Biochemist: A tyrosine sits among leucine, isoleucine and methionine side chains on the strands of our target, MLP-like protein 31 from Beta vulgaris subsp. vulgaris.

The target sequence is: MGVLGKMEVDIDIKTSGDKYFRLWANKPYHVVDILPHKYQCCELLEGKFGQPGSILLWIYTLADGKMRYAKTIIDIDEENKLVSFKVLGGSVLEEYKSFTVITQVLTKGTMTTAKWVVEFERFNDYGPYPKDYMDFFIGVTRDIDAYYLKDH

The starting 64-residue minibinder is: MRFSYNGLIIEAEDVEDIRRKARKLFERYGPNNIFLFRVQEGDKVILYLAELDDRGNIVIERVT

Co-folded model of the target and the binder:
Amino acid sequence: MGVLGKMEVDIDIKTSGDKYFRLWANKPYHVVDILPHKYQCCELLEGKFGQPGSILLWIYTLADGKMRYAKTIIDIDEENKLVSFKVLGGSVLEEYKSFTVITQVLTKGTMTTAKWVVEFERFNDYGPYPKDYMDFFIGVTRDIDAYYLKDH
Amino acid sequence: MRFSYNGLIIEAEDVEDIRRKARKLFERYGPNNIFLFRVQEGDKVILYLAELDDRGNIVIERVT
């Protein structure tokens, strides 16, 4: 039995919430073009892009400069503008018994917010919290927002 | 190139060919990288990852 945990952050963005959601839901491979130093690969292994239940292969680089990989199953909640990636295998499961990353677009008046949630299961009480992943998603979100504001 | 060397899928004949190519790539580009390989086996395409473990050994993993 592992130790369940959750970390979350809200990040205000200036880019359209629909544009942000569509990136993750329908065209996640575009992050490789937008931020190639953070994401090196997004390959479709099963299903098709935009389809819940599809399986994606990610290669990505955290702040320590080491590339990692994850095989994930995507779920897409159109009503709540929420995309989840449940890790089925990869580097992260060497440190966590289970790992799910969720991003959601929230609109509060005129403000658009990108929420990231990491749900994880540590092997024991001494295991690390995934702050390195949370920092990664904060940087990714800010980089995506900046990219779209320039001329995309 | 659109991506760094790590964003390209590398063709290989078999796992032994992956190992030979990956060794040269790790020597040139460093141990913190992962390389994605494609092997044609009959009418199927198999994807493999190559990475270095903490001891410097090449680990090849099938992802399809």

How do they meet?

Structural biologist: The structures and outcomes are all predictions, so experiments might disagree. That tyrosine is target Tyr69, contacted by binder Ile34, Leu49 and Glu61. Each binder mutant is compared with the baseline, the best design so far.

Biochemist: In I9E/L36F/E51L, loop residue Ile9 grazes target Glu43, while on the strands Leu36 rests on target Leu57 and Glu51 brushes Tyr69. Does this mutant at least match the baseline?

Structural biologist: No, it is predicted to fall short. Phe36 meets target Glu43 and Leu57, and Leu51 meets Tyr69, but the binder shifts and its Glu61 loses a hydrogen bond to Tyr69. That may outweigh the added packing.

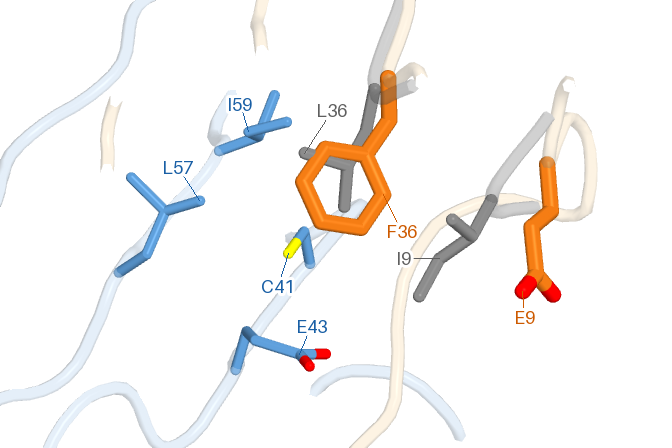
L36F and I9E, old side chains gray and new ones orange, appear with target Cys41, Glu43, Leu57 and Ile59 in blue. These views use one predicted model apiece and draw its polar contacts as dashes; some don't hold up in repeat predictions, and the text doesn't count them.

Biochemist: Binder loop residue Asn32 lies against target Lys66 and bonds backbone to backbone with Met67, which Asn33 also touches. Binder Gln40 has no steady partner. Does N32D/N33P/Q40R gain or lose affinity?

Structural biologist: It loses much of its predicted affinity. Asp32 and Pro33 only graze target Met67, and Arg40 stays unengaged. Proline may bend the loop away from its backbone bond.

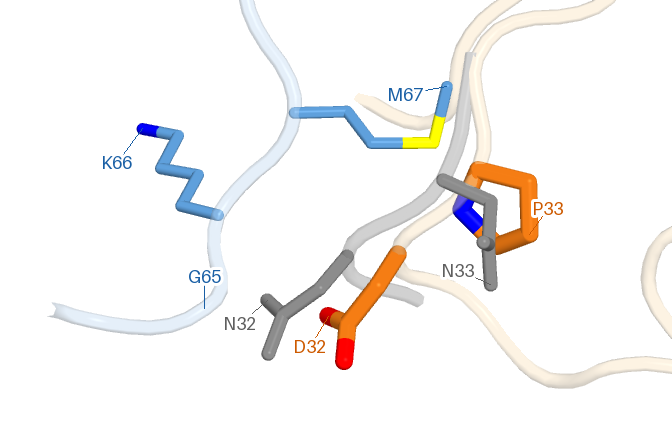
N32D and N33P are shown with target Gly65, Lys66 and Met67.

Biochemist: Summarise N33R/L49A/E61R. Asn33 touches target Met67, Leu49 on the second strand covers Leu57 and Tyr69, and Glu61 on the third bonds to Tyr69.

Structural biologist: Greatly reduced binding is predicted. Arg33 keeps target Met67, Ala49 hardly reaches Tyr69, and Arg61 forms a salt bridge with target Glu94 in a shifted pose. That bridge probably cannot replace the hold on the tyrosine.

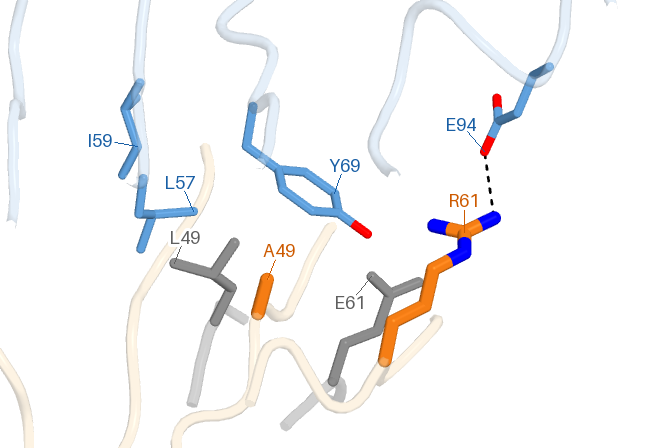
L49A and E61R are shown with target Leu57, Ile59, Tyr69 and Glu94.

Biochemist: If we make N32D/F37Y/L49V/E51M, do we lose affinity? Asn32 holds target Lys66 and Met67, strand residue Phe37 has no partner, Leu49 covers target Leu57 and Tyr69, and Glu51 brushes Tyr69.

Structural biologist: No, we gain predicted affinity, and this becomes the baseline. Asp32 keeps the backbone bond, Tyr37 stays unengaged, and binder Val49, Met51 and Val63 all meet target Tyr69. Nonpolar cover plausibly suits that ring, though no single mutation can take credit.

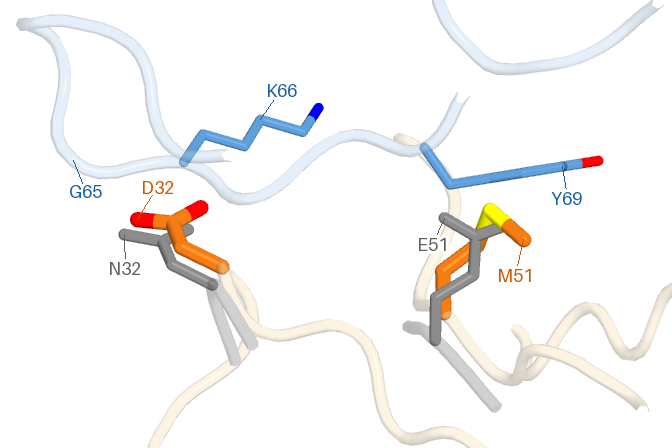
N32D and E51M are shown with target Gly65, Lys66 and Tyr69.

Biochemist: Binder loop residue Asn6 leans on target Val32. Might N6A make a weaker binder?

Structural biologist: Not weaker, just about equivalent in the prediction, so the baseline stays. Ala6 only skims target Gln40, suggesting the old contact contributes little.

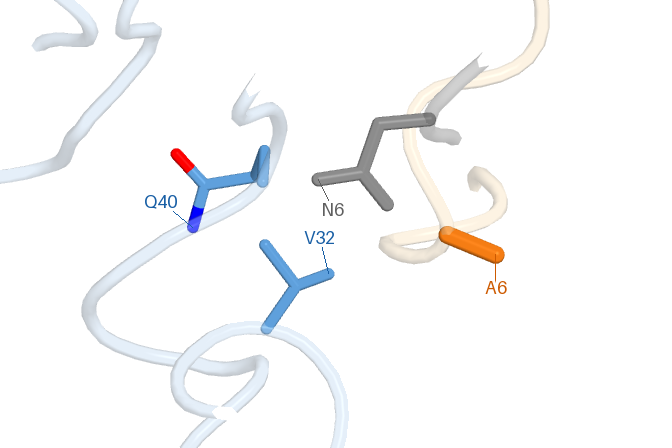
N6A is shown with target Val32 and Gln40, the old binder laid onto the new pose.

Biochemist: Does F3Y/D32W/N33Y bind less well? Loop residue Phe3 has no steady partner, Asp32 holds target Lys66 and Met67, and Asn33 touches Met67.

Structural biologist: Yes, far less well, as modelled. Yet Trp32 and Tyr33 retain those contacts, and Tyr3 adds a backbone bond to target Cys41. The contacts don't explain the loss.

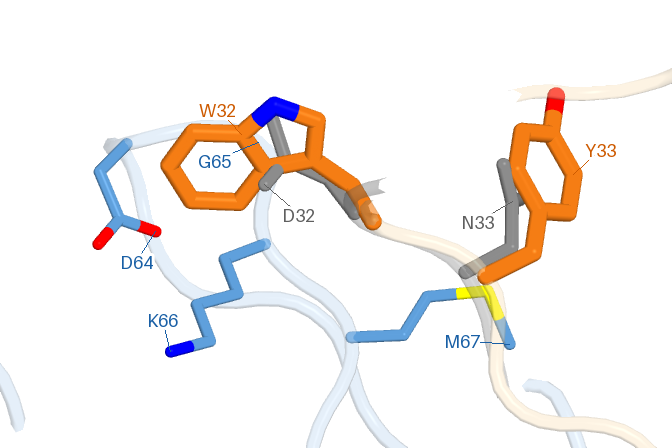
D32W and N33Y are shown with target Asp64, Gly65, Lys66 and Met67.

Biochemist: In N33Q/L47K/V49A, Asn33 touches target Met67, strand residue Leu47 grazes Leu45, and Val49 meets Tyr69. Does it reach the baseline's standard?

Structural biologist: No, it is predicted to fall far short, with no reliable placement on the target. Removing nonpolar bulk from the second strand may be responsible.

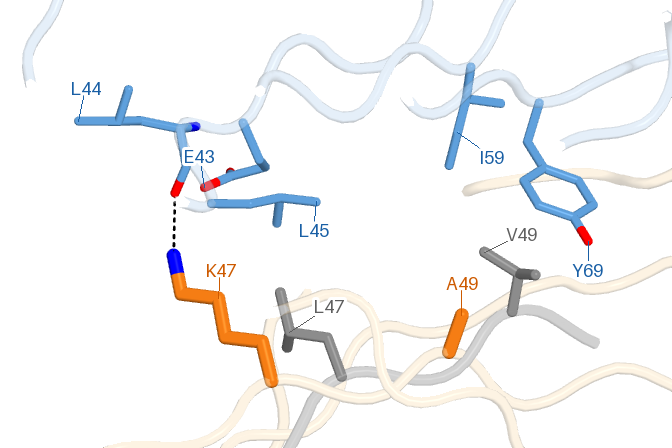
L47K and V49A are shown with target Glu43, Leu45, Ile59 and Tyr69.

Biochemist: Does S4P/N6A/L8K gain or lose affinity? Of these loop residues, only Asn6 steadily touches the target, at Val32.

Structural biologist: It gains predicted affinity and becomes the baseline. The pose shifts and Ala6 settles against target Gln40, while Pro4 and Lys8 stay unengaged. Since N6A alone is about neutral, one or both may help by reshaping the loop.

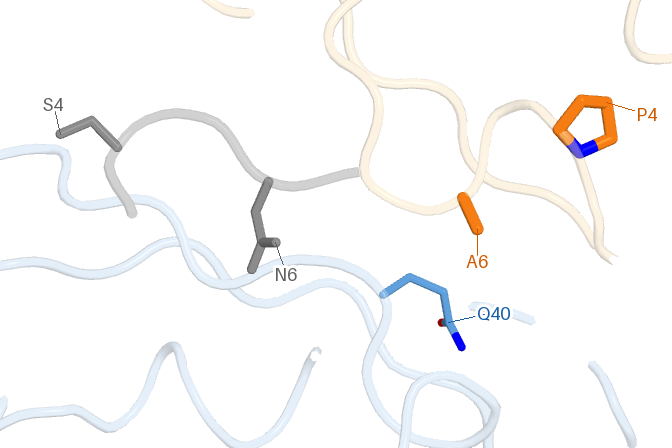
N6A and S4P are shown with target Gln40, the old binder laid onto the new pose.

Biochemist: Would R2N/F3L/M51Y/E61L cost affinity? Arg2 has no steady partner, Phe3 now touches target Met67, and Met51 and Glu61 hold Tyr69.

Structural biologist: Yes, predicted affinity falls steeply, and no trustworthy pose emerges. Leucine cannot supply Glu61's hydrogen bond, which is one possible cause.

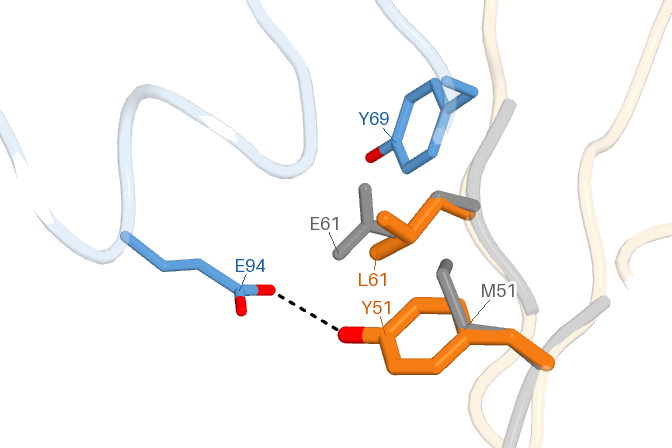
E61L and M51Y are shown with target Tyr69 and Glu94.

Biochemist: I wonder whether I9F/I34T/E61F weakens binding. Ile9 grazes target Glu43, loop residue Ile34 nestles among target Ile59, Met67, Arg68 and Tyr69, and Glu61 bonds to Tyr69.

Structural biologist: Yes, a much weaker binder is expected, and its placement is uncertain. A smaller, polar residue at 34 and a missing carboxylate at 61 could both contribute.

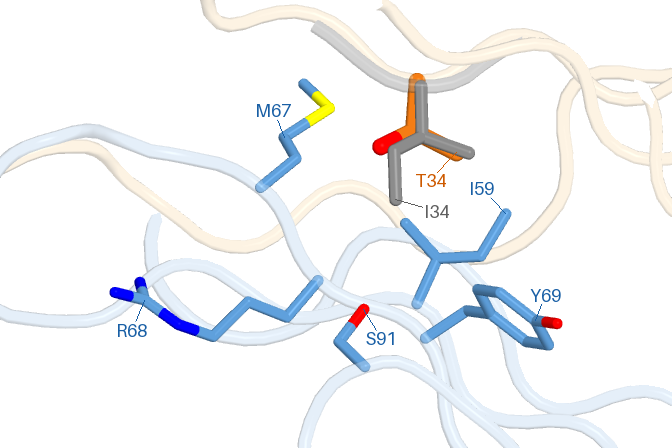
I34T, laid onto the earlier design's pose, is shown with target Ile59, Met67, Arg68 and Tyr69.

Biochemist: I9H/D32E/I34S changes those same isoleucines, plus Asp32 beside target Lys66 and Met67. Does it bind less well?

Structural biologist: Yes, far less well in the prediction. His9 hydrogen-bonds to target Glu43 and Glu32 keeps the backbone bond, but Ser34 reaches only Met67, bonding to its backbone. New polar bonds apparently cannot replace isoleucine's broad packing.

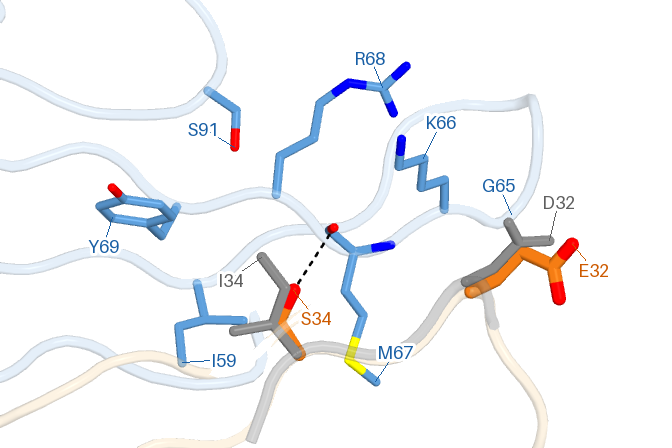
I34S and D32E are shown with target Ile59, Lys66, Met67, Arg68 and Tyr69.

Biochemist: Ile58, on the binder's third strand, has no lasting target contact. Is I58V at least as good as the baseline?

Structural biologist: Yes, it roughly matches it in predicted binding, but isn't carried forward. Val58 is also unengaged, so the lost carbon probably matters little.

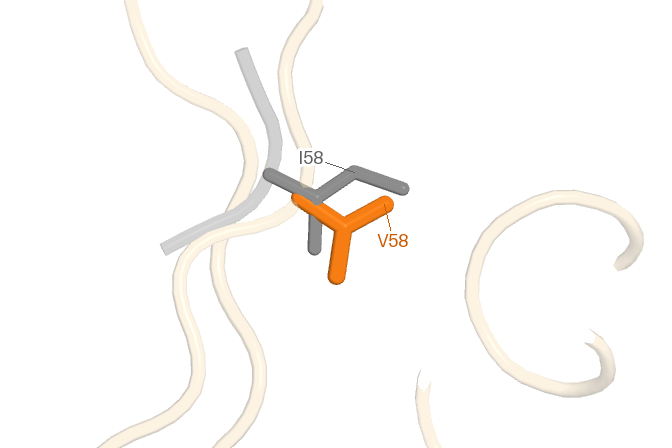
I58V is shown with no target residue close enough to draw.

Biochemist: Binder loop residue Tyr5 also lacks a steady partner. Does Y5E gain or lose affinity?

Structural biologist: It gains computed affinity and becomes the baseline. Glu5 stays unengaged, but binder Ala6 now meets target Met67, and Leu36 meets target Ile59. The benefit seems indirect.

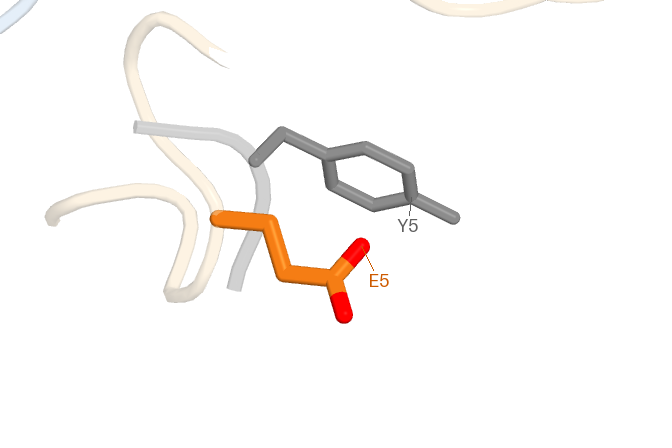
Y5E is shown with no target residue close enough to draw.

Biochemist: Summarise F3A/I46V/T64S. Phe3 and strand residue Ile46 have no steady contacts in this baseline, and terminal Thr64 brushes target Leu45.

Structural biologist: Enhanced binding is predicted, and the mutations are kept. Ser64 still brushes Leu45 and the others remain unengaged, while binder Ala6 leaves target Gln40 and Asn33 leaves Met67. These contacts don't account for the gain.

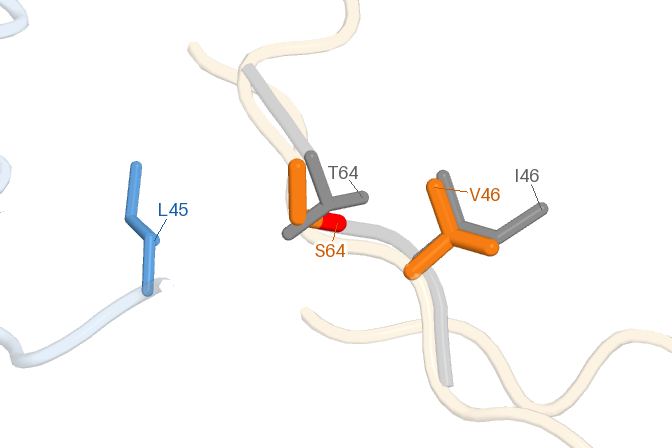
T64S and I46V are shown with target Leu45.

Biochemist: Binder Val49 rests on target Tyr69. If we make V49M, do we lose affinity?

Structural biologist: Yes, predicted affinity falls sharply. Met49 still meets Tyr69, but despite new contacts elsewhere, binder Asp32 loses target Lys66 and the Met67 backbone bond, and Val63 loses target Leu57. Methionine reaches farther than valine or leucine and may push these anchors apart.

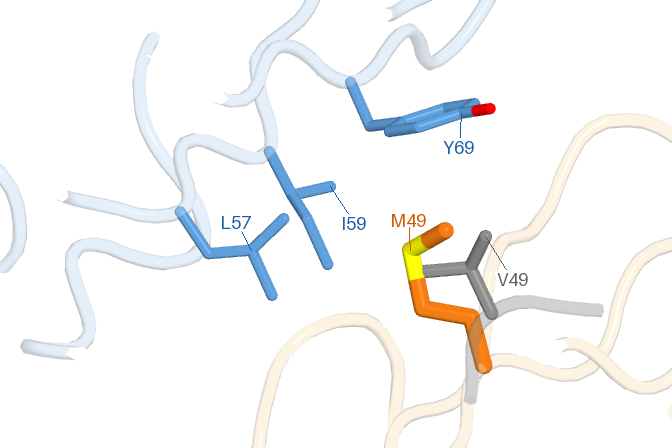
V49M is shown with target Leu57, Ile59 and Tyr69.

Biochemist: Might D32Y/L47W/E61I weaken binding? Asp32 holds target Lys66 and Met67, Leu47 grazes Leu45, and Glu61 bonds to Tyr69.

Structural biologist: Yes, it is modelled as far weaker. Tyr32 keeps its contacts and Trp47 covers target Glu43 and Leu45, but Ile61 merely rests on Tyr69, and binder Arg2 loses its bond to target Gly65's backbone. The lost hydrogen bonds may outweigh the extra packing.

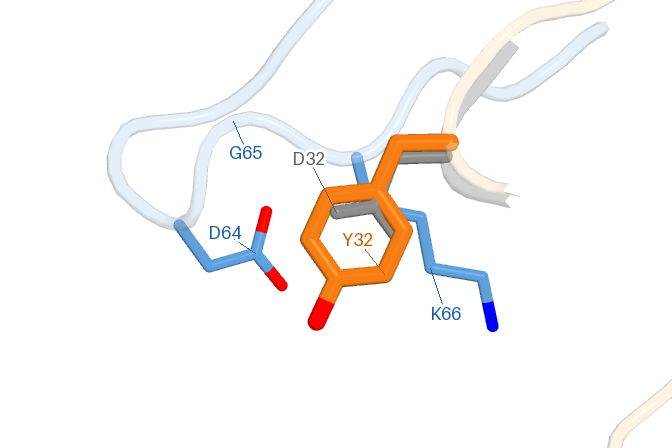
D32Y is shown with target Asp64, Gly65 and Lys66.

Biochemist: Which design comes out best?

Structural biologist: The one combining N32D/F37Y/L49V/E51M, S4P/N6A/L8K, Y5E and F3A/I46V/T64S, which is predicted to bind far better than the start.

Its sequence is: MRAPEAGKIIEAEDVEDIRRKARKLFERYGPDNIFLYRVQEGDKVVLYVAMLDDRGNIVIERVS

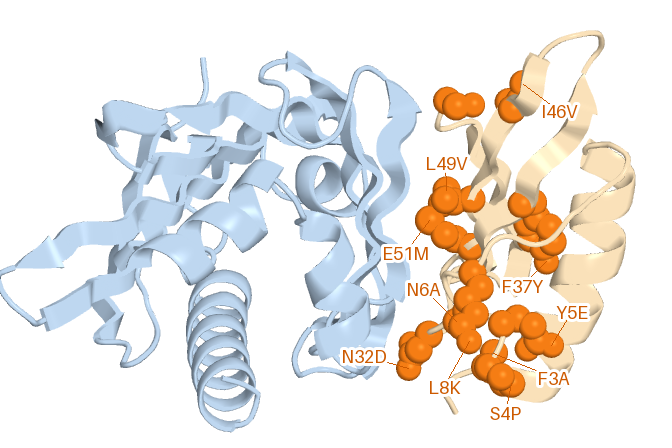
The final complex shows the target in pale blue and the binder in pale orange, with side chains that differ from the start as orange spheres.

Biochemist: What does this target want from a binder?

Structural biologist: The predictions favor surrounding target Tyr69 with nonpolar side chains, here binder Ile34, Val49, Met51 and Val63, with Glu61 as a hydrogen-bond partner. Binder Leu36 and Val63 cover target Leu57, while Arg2 and Ala6 lie against target Met67. Hydrogen bonds involving backbone secure the edges, from binder Asp32, Arg2 and Val63 to target Met67, Gly65 and Lys71 respectively.

They favor a compact, branched side chain at binder position 49, and disfavor methionine there. Less certainly, because these mutations come with others, they argue against alanine at 49, small polar residues at 34, aromatics at 32, and replacing Asn33 or Glu61. Avoid adding contacts at the expense of the hold on target Tyr69 or the backbone bond to Met67.